# Shaping a minibinder against a PadR family regulator

A tryptophan on one of the target's strands is the landmark of this site, flanked by a proline-containing loop and a helix bearing tyrosine and arginines. The target is a PadR family DNA-binding transcriptional regulator from Sulfobacillus, and its partner is a helical minibinder of 63 residues. All structures and binding effects here are computed predictions, not experimental findings.

Target: MKKEGLLMPNAMEPGRRYQTGKHLEAFILLFIYQQPMHGGAILKRLQDELPPVWIIDSGGVYRLLRDLENQGAVSSSWITEDQGAPKRFYRITDEGIERLKQWAAELRVRRNSMDLFLTWWEEANKSEE

Starting binder: GAEELLEQVEATAKQAEDNPEMKDKYSDAAMLISHEGSEKGLSAETILRRMLIAAQIYAKKAQ

In silico complex, binder last:
């Protein structure tokens, strides 16, 4: 009761990882759909391309990847190359592609709803003159 | 070399596969060991030996 209404959602707080985690799953699937990627590359891309106020926790990302694999949305294998650390590469599955399509449909609806709110908000403020 | 050590790591980790909690704990540990080792510039051998230790711990706990 006391912690609600005081805070806007943001990535600076640990609890916000659950909310970011849902959207994070969608981005992770999209990245792997575009091409197979190792876990470190996925983490770096999330940190570089998502809004900087979102704190992307490496442990949280790796747990999401593990959960996606347990659910059959991705598959992975460890690869050790001639140099550098061993890396775990992820590939999207057919189930993962279907989940990604559902995410895209859901996010489109959410975007349209947010656009409507901002449009009406801005119009309401113009008439306040 | 590194491929043989990875095979040993994976064979050891497979011993936990029927215990979902230990399997998941090993998976999480292995990713963090690899991530942190890469940031520190550790050799593949050193990282894989640390992963092997984690696999042995969780395989034992799974039994």
């Amino acid at each position: 009761m006391k912690k609600e209404g005081l805070l806007m959602p943001n990535a600076m707080e640990p609890g916000r990882r659950y909310q970011t985690g849902k959207h994070l799953e969608a981005f992770i699937l999209l990245f792997i759909y575009q091409q197979p990627m190792h876990g470190g590359a996925i983490l770096k891309r999330l940190q570089d391309e998502l809004p900087p106020v979102w704190i992307i926790d490496s442990g949280g990302v790796y747990r999401l990847l593990r959960d996606l694999e347990n659910q059959g949305a991705v598959s992975s294998s460890w690869i050790t190359e001639d140099q550098g650390a061993p890396k775990r590469f992820y590939r999207i599955t057919d189930e993962g592609i279907e989940r990604l399509k559902q995410w895209a449909a859901e996010l489109r609806v959410r975007r349209n709803s947010m656009d409507l709110f901002l449009t009406w908000w801005e119009e309401a403020n113009k008439s306040e003159e | 070399g590194a491929e043989e050590l990875l095979e040993q790591v994976e064979a050891t980790a497979k011993q936990a596969e029927d215990n979902p909690e230990m399997k998941d704990k090993y998976s999480d540990a292995a990713m963090l060991i690899s991530h942190e080792g890469s940031e520190k510039g550790l050799s593949a051998e050193t990282i894989l030996r640390r992963m092997l230790i984690a696999a042995q711990i969780y395989a034992k706990k799974a039994q």

Every substitution is in the binder. Each mutant is made from, and compared with, the best design so far, called the incumbent.

## Glu3 to Gly and Asp24 to Asn

With Glu3 to Gly and Asp24 to Asn, is binding tightened or loosened?

Result: Tightened, by prediction, and both substitutions are carried forward. Position 3, in helix 1, only grazes target Thr80 either way. In helix 2, Asn24 keeps the contact with target Arg66 and the hydrogen bond to target Asn70. It gives up a salt bridge to Arg66 but no longer puts negative charge near target Asp67. That relief may help, though neither substitution is tested alone.

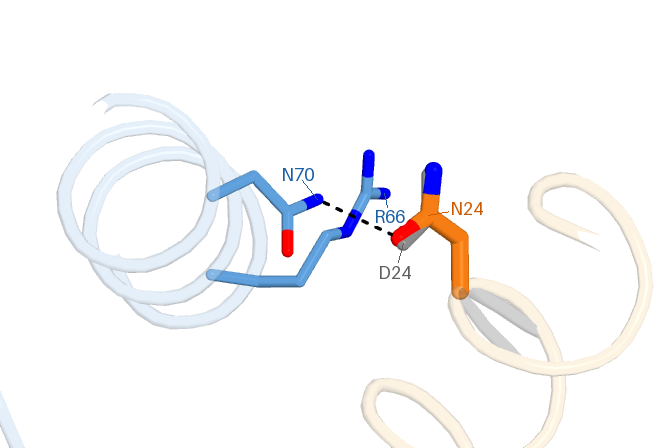
Asp24 to Asn beside target Arg66 and Asn70, with the old side chain gray, the new one orange and target residues blue. In every panel, a dashed line is a polar contact in that particular model; the discussion ignores those that don't recur across predictions.

## Asn24 to Glu and His35 to Lys

Are Asn24 to Glu and His35 to Lys tolerated without loss of affinity?

Result: No, predicted affinity falls sharply. In the incumbent, Asn24 hydrogen-bonds to target Asn70, while His35, also in helix 2, touches target Ser58 and hydrogen-bonds to target Tyr62. The mutant cannot be placed reliably, and the blame cannot be divided between its new charges.

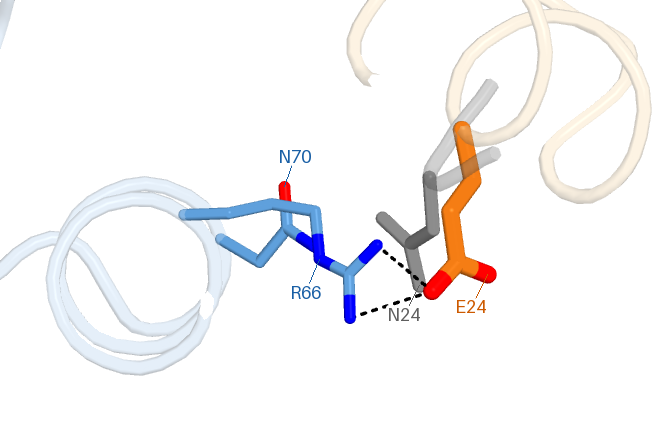
Asn24 to Glu near target Arg66 and Asn70.

## Asn24 to Gln

Does Asn24 to Gln make this a better binder?

Result: No, it is predicted to be a far worse one, with no dependable bound arrangement. Glutamine keeps the amide but adds a methylene, which suggests that length matters beside target Arg66 and Asn70.

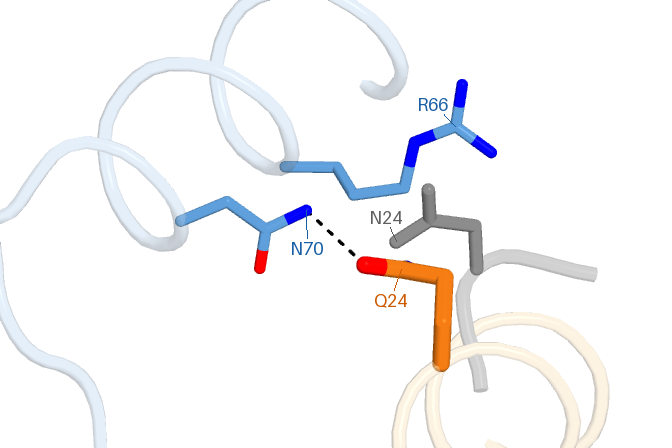
Asn24 to Gln near target Arg66 and Asn70.

## Ile47 to Thr

Would you expect Ile47 to Thr to destabilise the complex?

Result: No, the modelled complex is stabilised, and this mutant becomes the incumbent. Like isoleucine, Thr47 in helix 3 rests against the target loop at Ala85 and Pro86. Binder Ser38 gains a hydrogen bond to target Lys87, perhaps because the smaller, more polar threonine lets the loop settle differently.

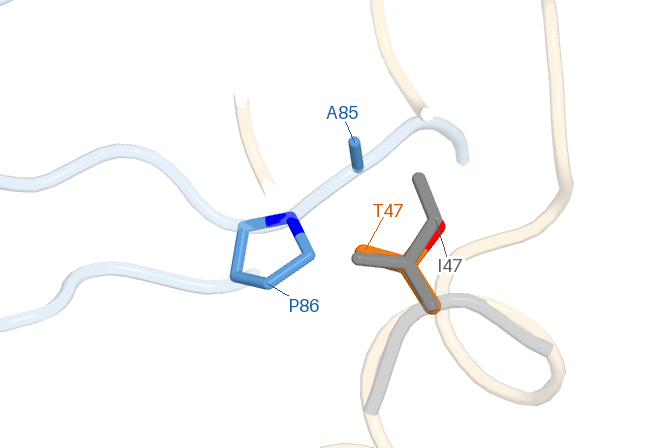
Ile47 to Thr beside target Ala85 and Pro86.

## Ala30 to Met

Would Ala30 to Met disrupt binding?

Result: Yes, predicted binding weakens. Position 30 in helix 2 still meets target Trp78, but binder Ser27 loses its hydrogen bond to target Arg88. The longer side chain may nudge the helix away from the target's strands.

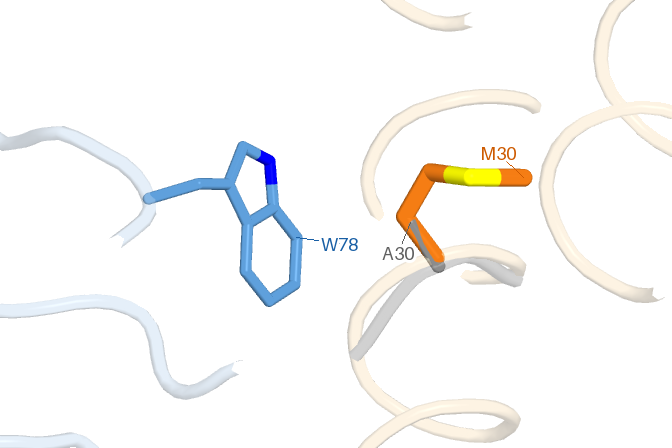
Ala30 to Met beside target Trp78.

## Ala30 to Leu

With Ala30 to Leu, is binding tightened or loosened?

Result: Loosened, as modelled. Leucine keeps alanine's contact with target Trp78, yet binder Ser27 loses its bond to target Arg88, and binder Leu32 leaves target Tyr62. Extra bulk again seems to come at the neighbours' expense.

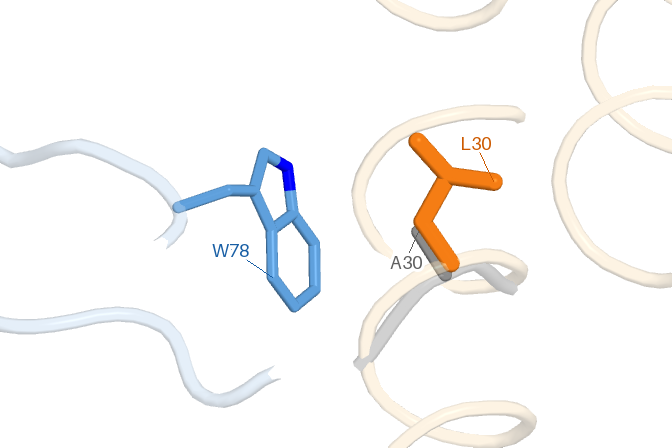
Ala30 to Leu beside target Trp78.

## Asn24 to Lys and Met31 to Glu

Are Asn24 to Lys and Met31 to Glu tolerated without loss of affinity?

Result: No, a large loss is predicted, and no credible docking emerges. The incumbent's Met31, in helix 2, nestles among target Tyr62, Trp78 and Arg88. Glutamate would bring charge into that partly aromatic patch, while Lys24 would face the like charge of target Arg66. Either could be responsible.

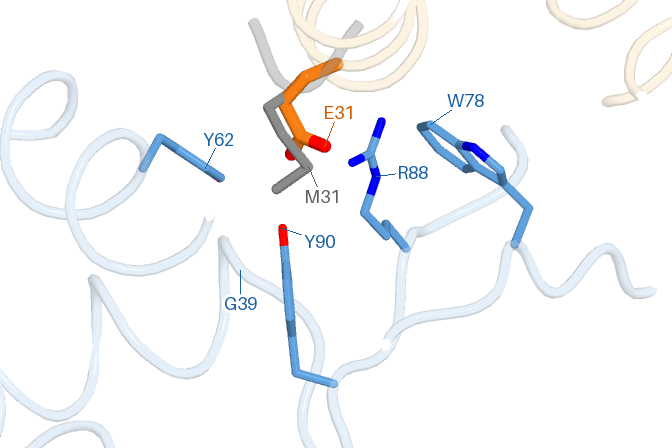
Met31 to Glu among target Tyr62, Trp78 and Arg88.

## Ser34 to Ile

Does Ser34 to Ile make this a better binder?

Result: No, a much worse one by prediction. Ser34, in helix 2, touches target Trp78 and hydrogen-bonds to the backbone of target Pro86. Isoleucine's branched, nonpolar side chain cannot make that bond, a plausible cause, although the mutant's placement is too uncertain to inspect.

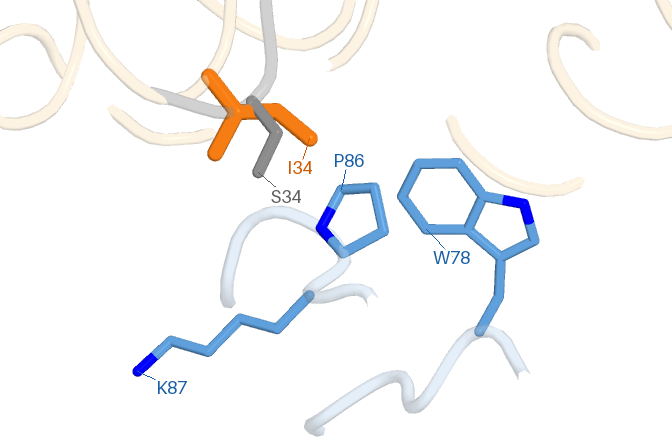
Ser34 to Ile near target Trp78, Pro86 and Lys87.

## Asp28 to Pro and Met31 to Ser

Would you expect Asp28 to Pro with Met31 to Ser to destabilise the complex?

Result: Yes, destabilisation is predicted. Pro28 touches target Tyr62, Arg63 and Arg66 but forfeits aspartate's salt bridge to Arg66, and may strain helix 2. Ser31 still meets Tyr62 and hydrogen-bonds to target Arg88, but no longer reaches target Trp78. Binder His35 also loses its bond to Tyr62. New contacts from binder Asn24, Ser27 and Leu32 apparently fail to compensate.

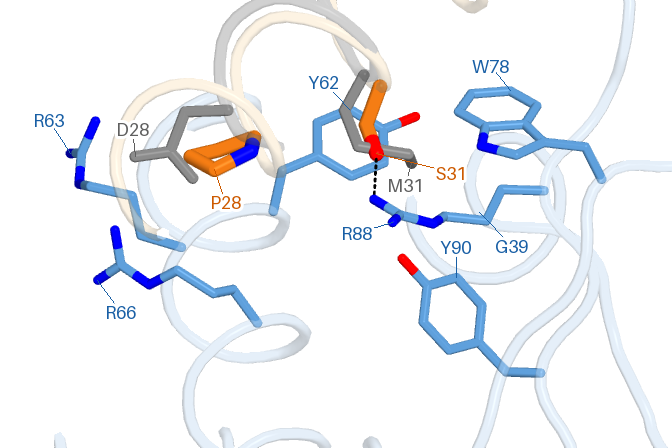
Asp28 to Pro and Met31 to Ser near target Tyr62, Arg63, Arg66, Trp78 and Arg88.

## Ser34 to Asn

Would Ser34 to Asn disrupt binding?

Result: No, predicted binding is about the same, and the incumbent stays. Asparagine preserves the contact with target Trp78 and the backbone bond to target Pro86, and now also leans on that proline. This may offset the contacts lost at binder Ala30, Ser38 and Thr47.

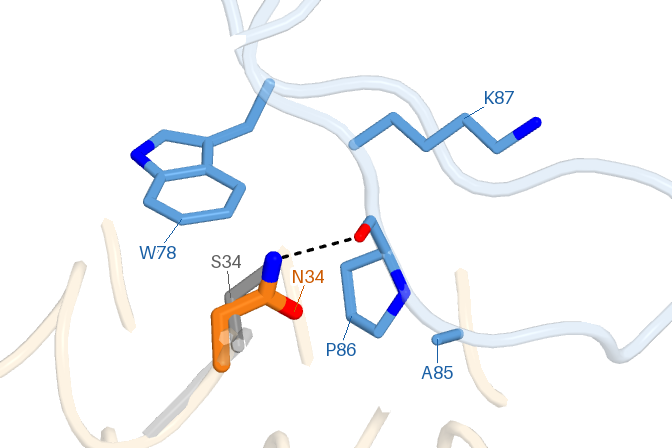
Ser34 to Asn near target Trp78, Ala85, Pro86 and Lys87.

## Asn24 to Glu

With Asn24 to Glu alone, is binding tightened or loosened?

Result: Greatly loosened, by prediction. Glu24 gains a salt bridge to target Arg66 but drops the hydrogen bond to target Asn70, and binder Ser27 loses its bond to target Arg88. Since neutral glutamine also fares badly, excess length is a likelier explanation than charge alone.

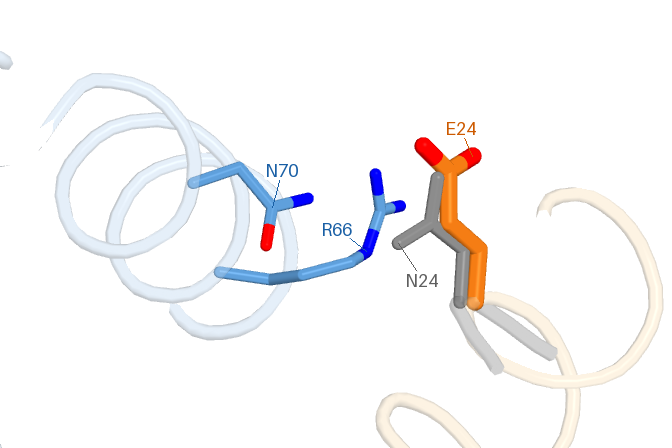
Asn24 to Glu beside target Arg66 and Asn70.

## Leu6 to Tyr

Is Leu6 to Tyr tolerated without loss of affinity?

Result: No, computed affinity drops. From helix 1, both side chains lie against target Trp78 and Thr80. Binder Met31 even gains contact with target Tyr90, and binder Leu42 a backbone hydrogen bond with target Ala85, so the contacts do not explain the loss.

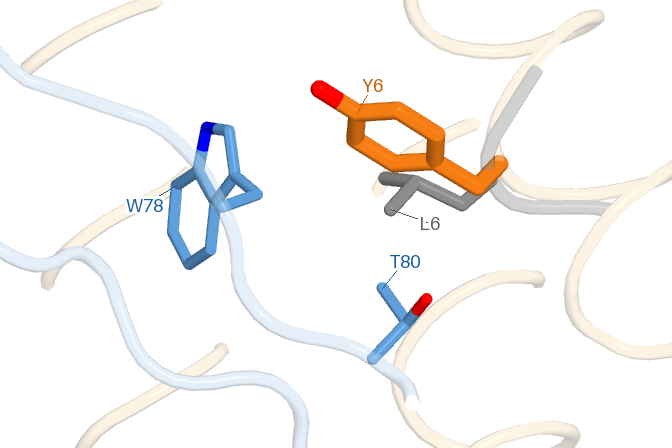
Leu6 to Tyr beside target Trp78 and Thr80.

## Leu32 to Met

Does Leu32 to Met make this a better binder?

Result: Yes, it is predicted to, and the mutant becomes the incumbent. Either side chain reaches from helix 2 to target Tyr62. Flexible, unbranched methionine may fit the ring more comfortably, but no new contact accounts for the gain.

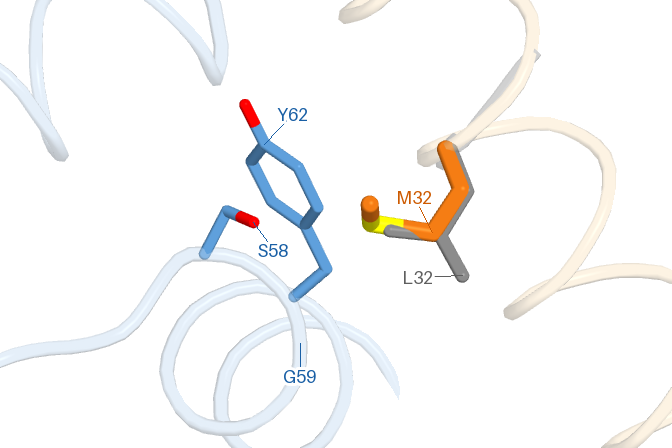
Leu32 to Met near target Ser58, Gly59 and Tyr62.

## Met51 to Ala

Would you expect Met51 to Ala to destabilise the complex?

Result: Yes, the modelled complex is strongly destabilised. Position 51 in helix 3 still touches target Trp78, but the binder shifts, perhaps to fill the space methionine leaves. Binder Leu6 parts from target Thr80 and binder Asn24 from target Arg66, while binder Ser27 switches its hydrogen bond from target Arg88 to Glu69. A new bond between binder Tyr26 and target Trp78 does not rescue it.

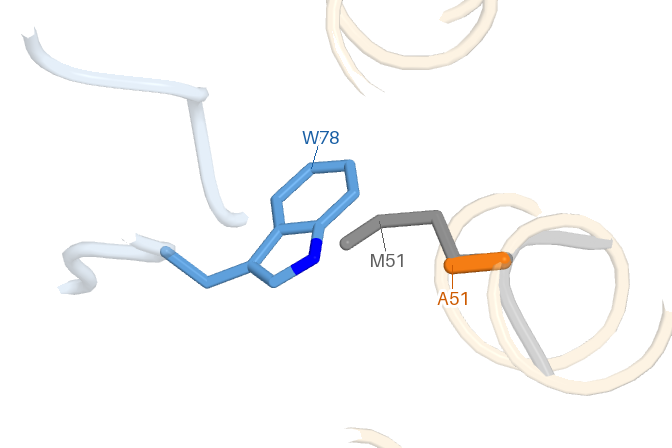
Met51 to Ala beside target Trp78, with the old binder overlaid on the new pose.

## His35 to Leu

Would His35 to Leu disrupt binding?

Result: Yes, weaker binding is expected. Leucine still touches target Tyr62 but cannot hydrogen-bond to it as histidine does. Binder Leu6, Ser27 and Met31 also lose contacts, suggesting that the histidine helps to orient the binder.

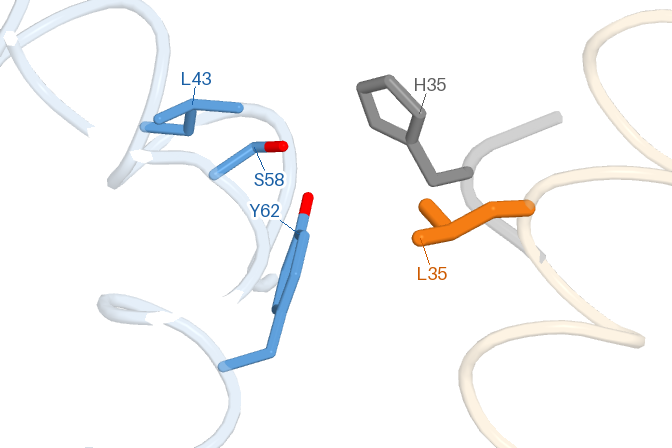
His35 to Leu near target Leu43, Ser58 and Tyr62.

## Ala30 to Tyr

With Ala30 to Tyr, is binding tightened or loosened?

Result: Severely loosened, by prediction, leaving no trustworthy bound structure. Together with methionine and leucine, tyrosine suggests that alanine's place against target Trp78 has little spare room.

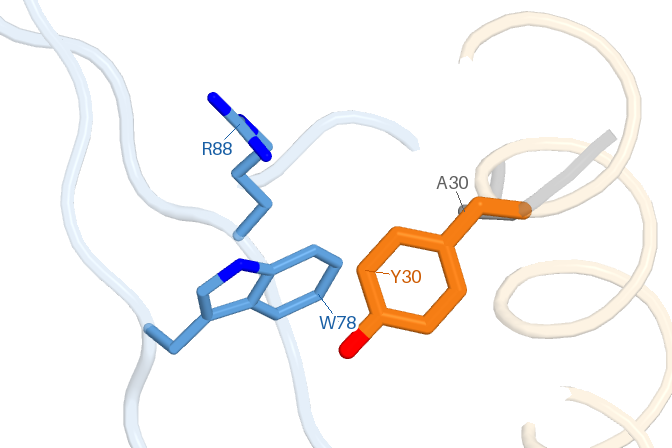
Ala30 to Tyr near target Trp78 and Arg88.

## Ser34 to Trp

Is Ser34 to Trp tolerated without loss of affinity?

Result: No, predicted affinity falls steeply. Trp34 retains serine's contact with target Trp78 and its backbone bond to target Pro86, and also reaches target His38 and Gly40. However, binder Ala30 leaves Trp78, and binder Thr47 leaves the target loop, although binder Ala44 now touches it. The large ring probably wedges the surfaces apart.

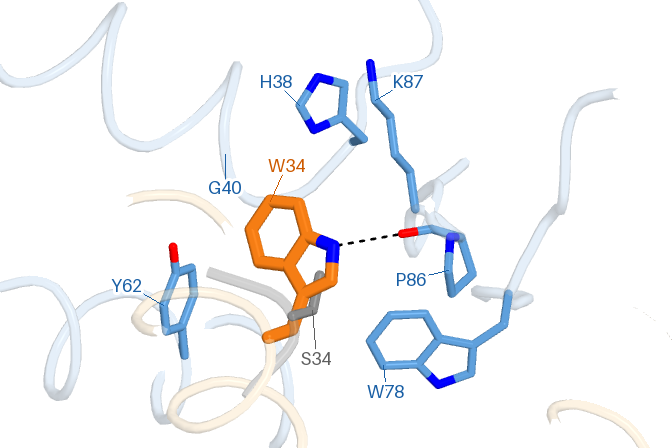
Ser34 to Trp among target His38, Gly40, Trp78 and Pro86.

## What does this target want from a binder?

The best design overall carries Glu3 to Gly, Asp24 to Asn, Leu32 to Met and Ile47 to Thr. It is predicted to bind far better than the starting binder, with a confidently modelled interface.

Final binder: GAGELLEQVEATAKQAEDNPEMKNKYSDAAMMISHEGSEKGLSAETTLRRMLIAAQIYAKKAQ

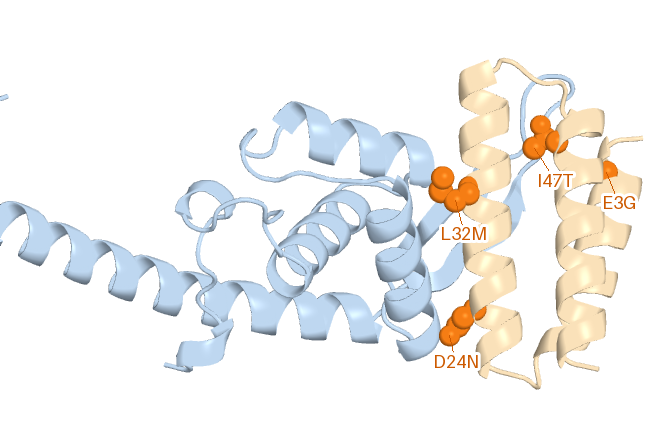
The whole final complex, with the target pale blue, the binder pale orange and side chains that differ from the start as orange spheres.

The predictions favor a close nonpolar fit around target Trp78, supplied by binder Leu6, Ala30, Met31 and Met51. Position 30 does best small, position 51 long, and position 6 with leucine over tyrosine. At target Tyr62 they favor the binder's flexible Met32 and hydrogen-bonding His35.

Along the target loop, they favor a compact hydrogen-bond donor, serine or asparagine, at binder position 34, and threonine over isoleucine at 47, next to Leu48. Facing target Arg66 and Asn70, the best design has the short, neutral Asn24. It also links binder Asp28 to target Arg66, binder Ser38 to target Lys87, and binder Ser27 to target Arg88, a bond that several poorer mutants lose.

The predictions argue against longer side chains at 24, bulk at 30, large nonpolar residues at 34, leucine at 35 and alanine at 51. Replacing Met31 also looks risky, although it changes only alongside other substitutions.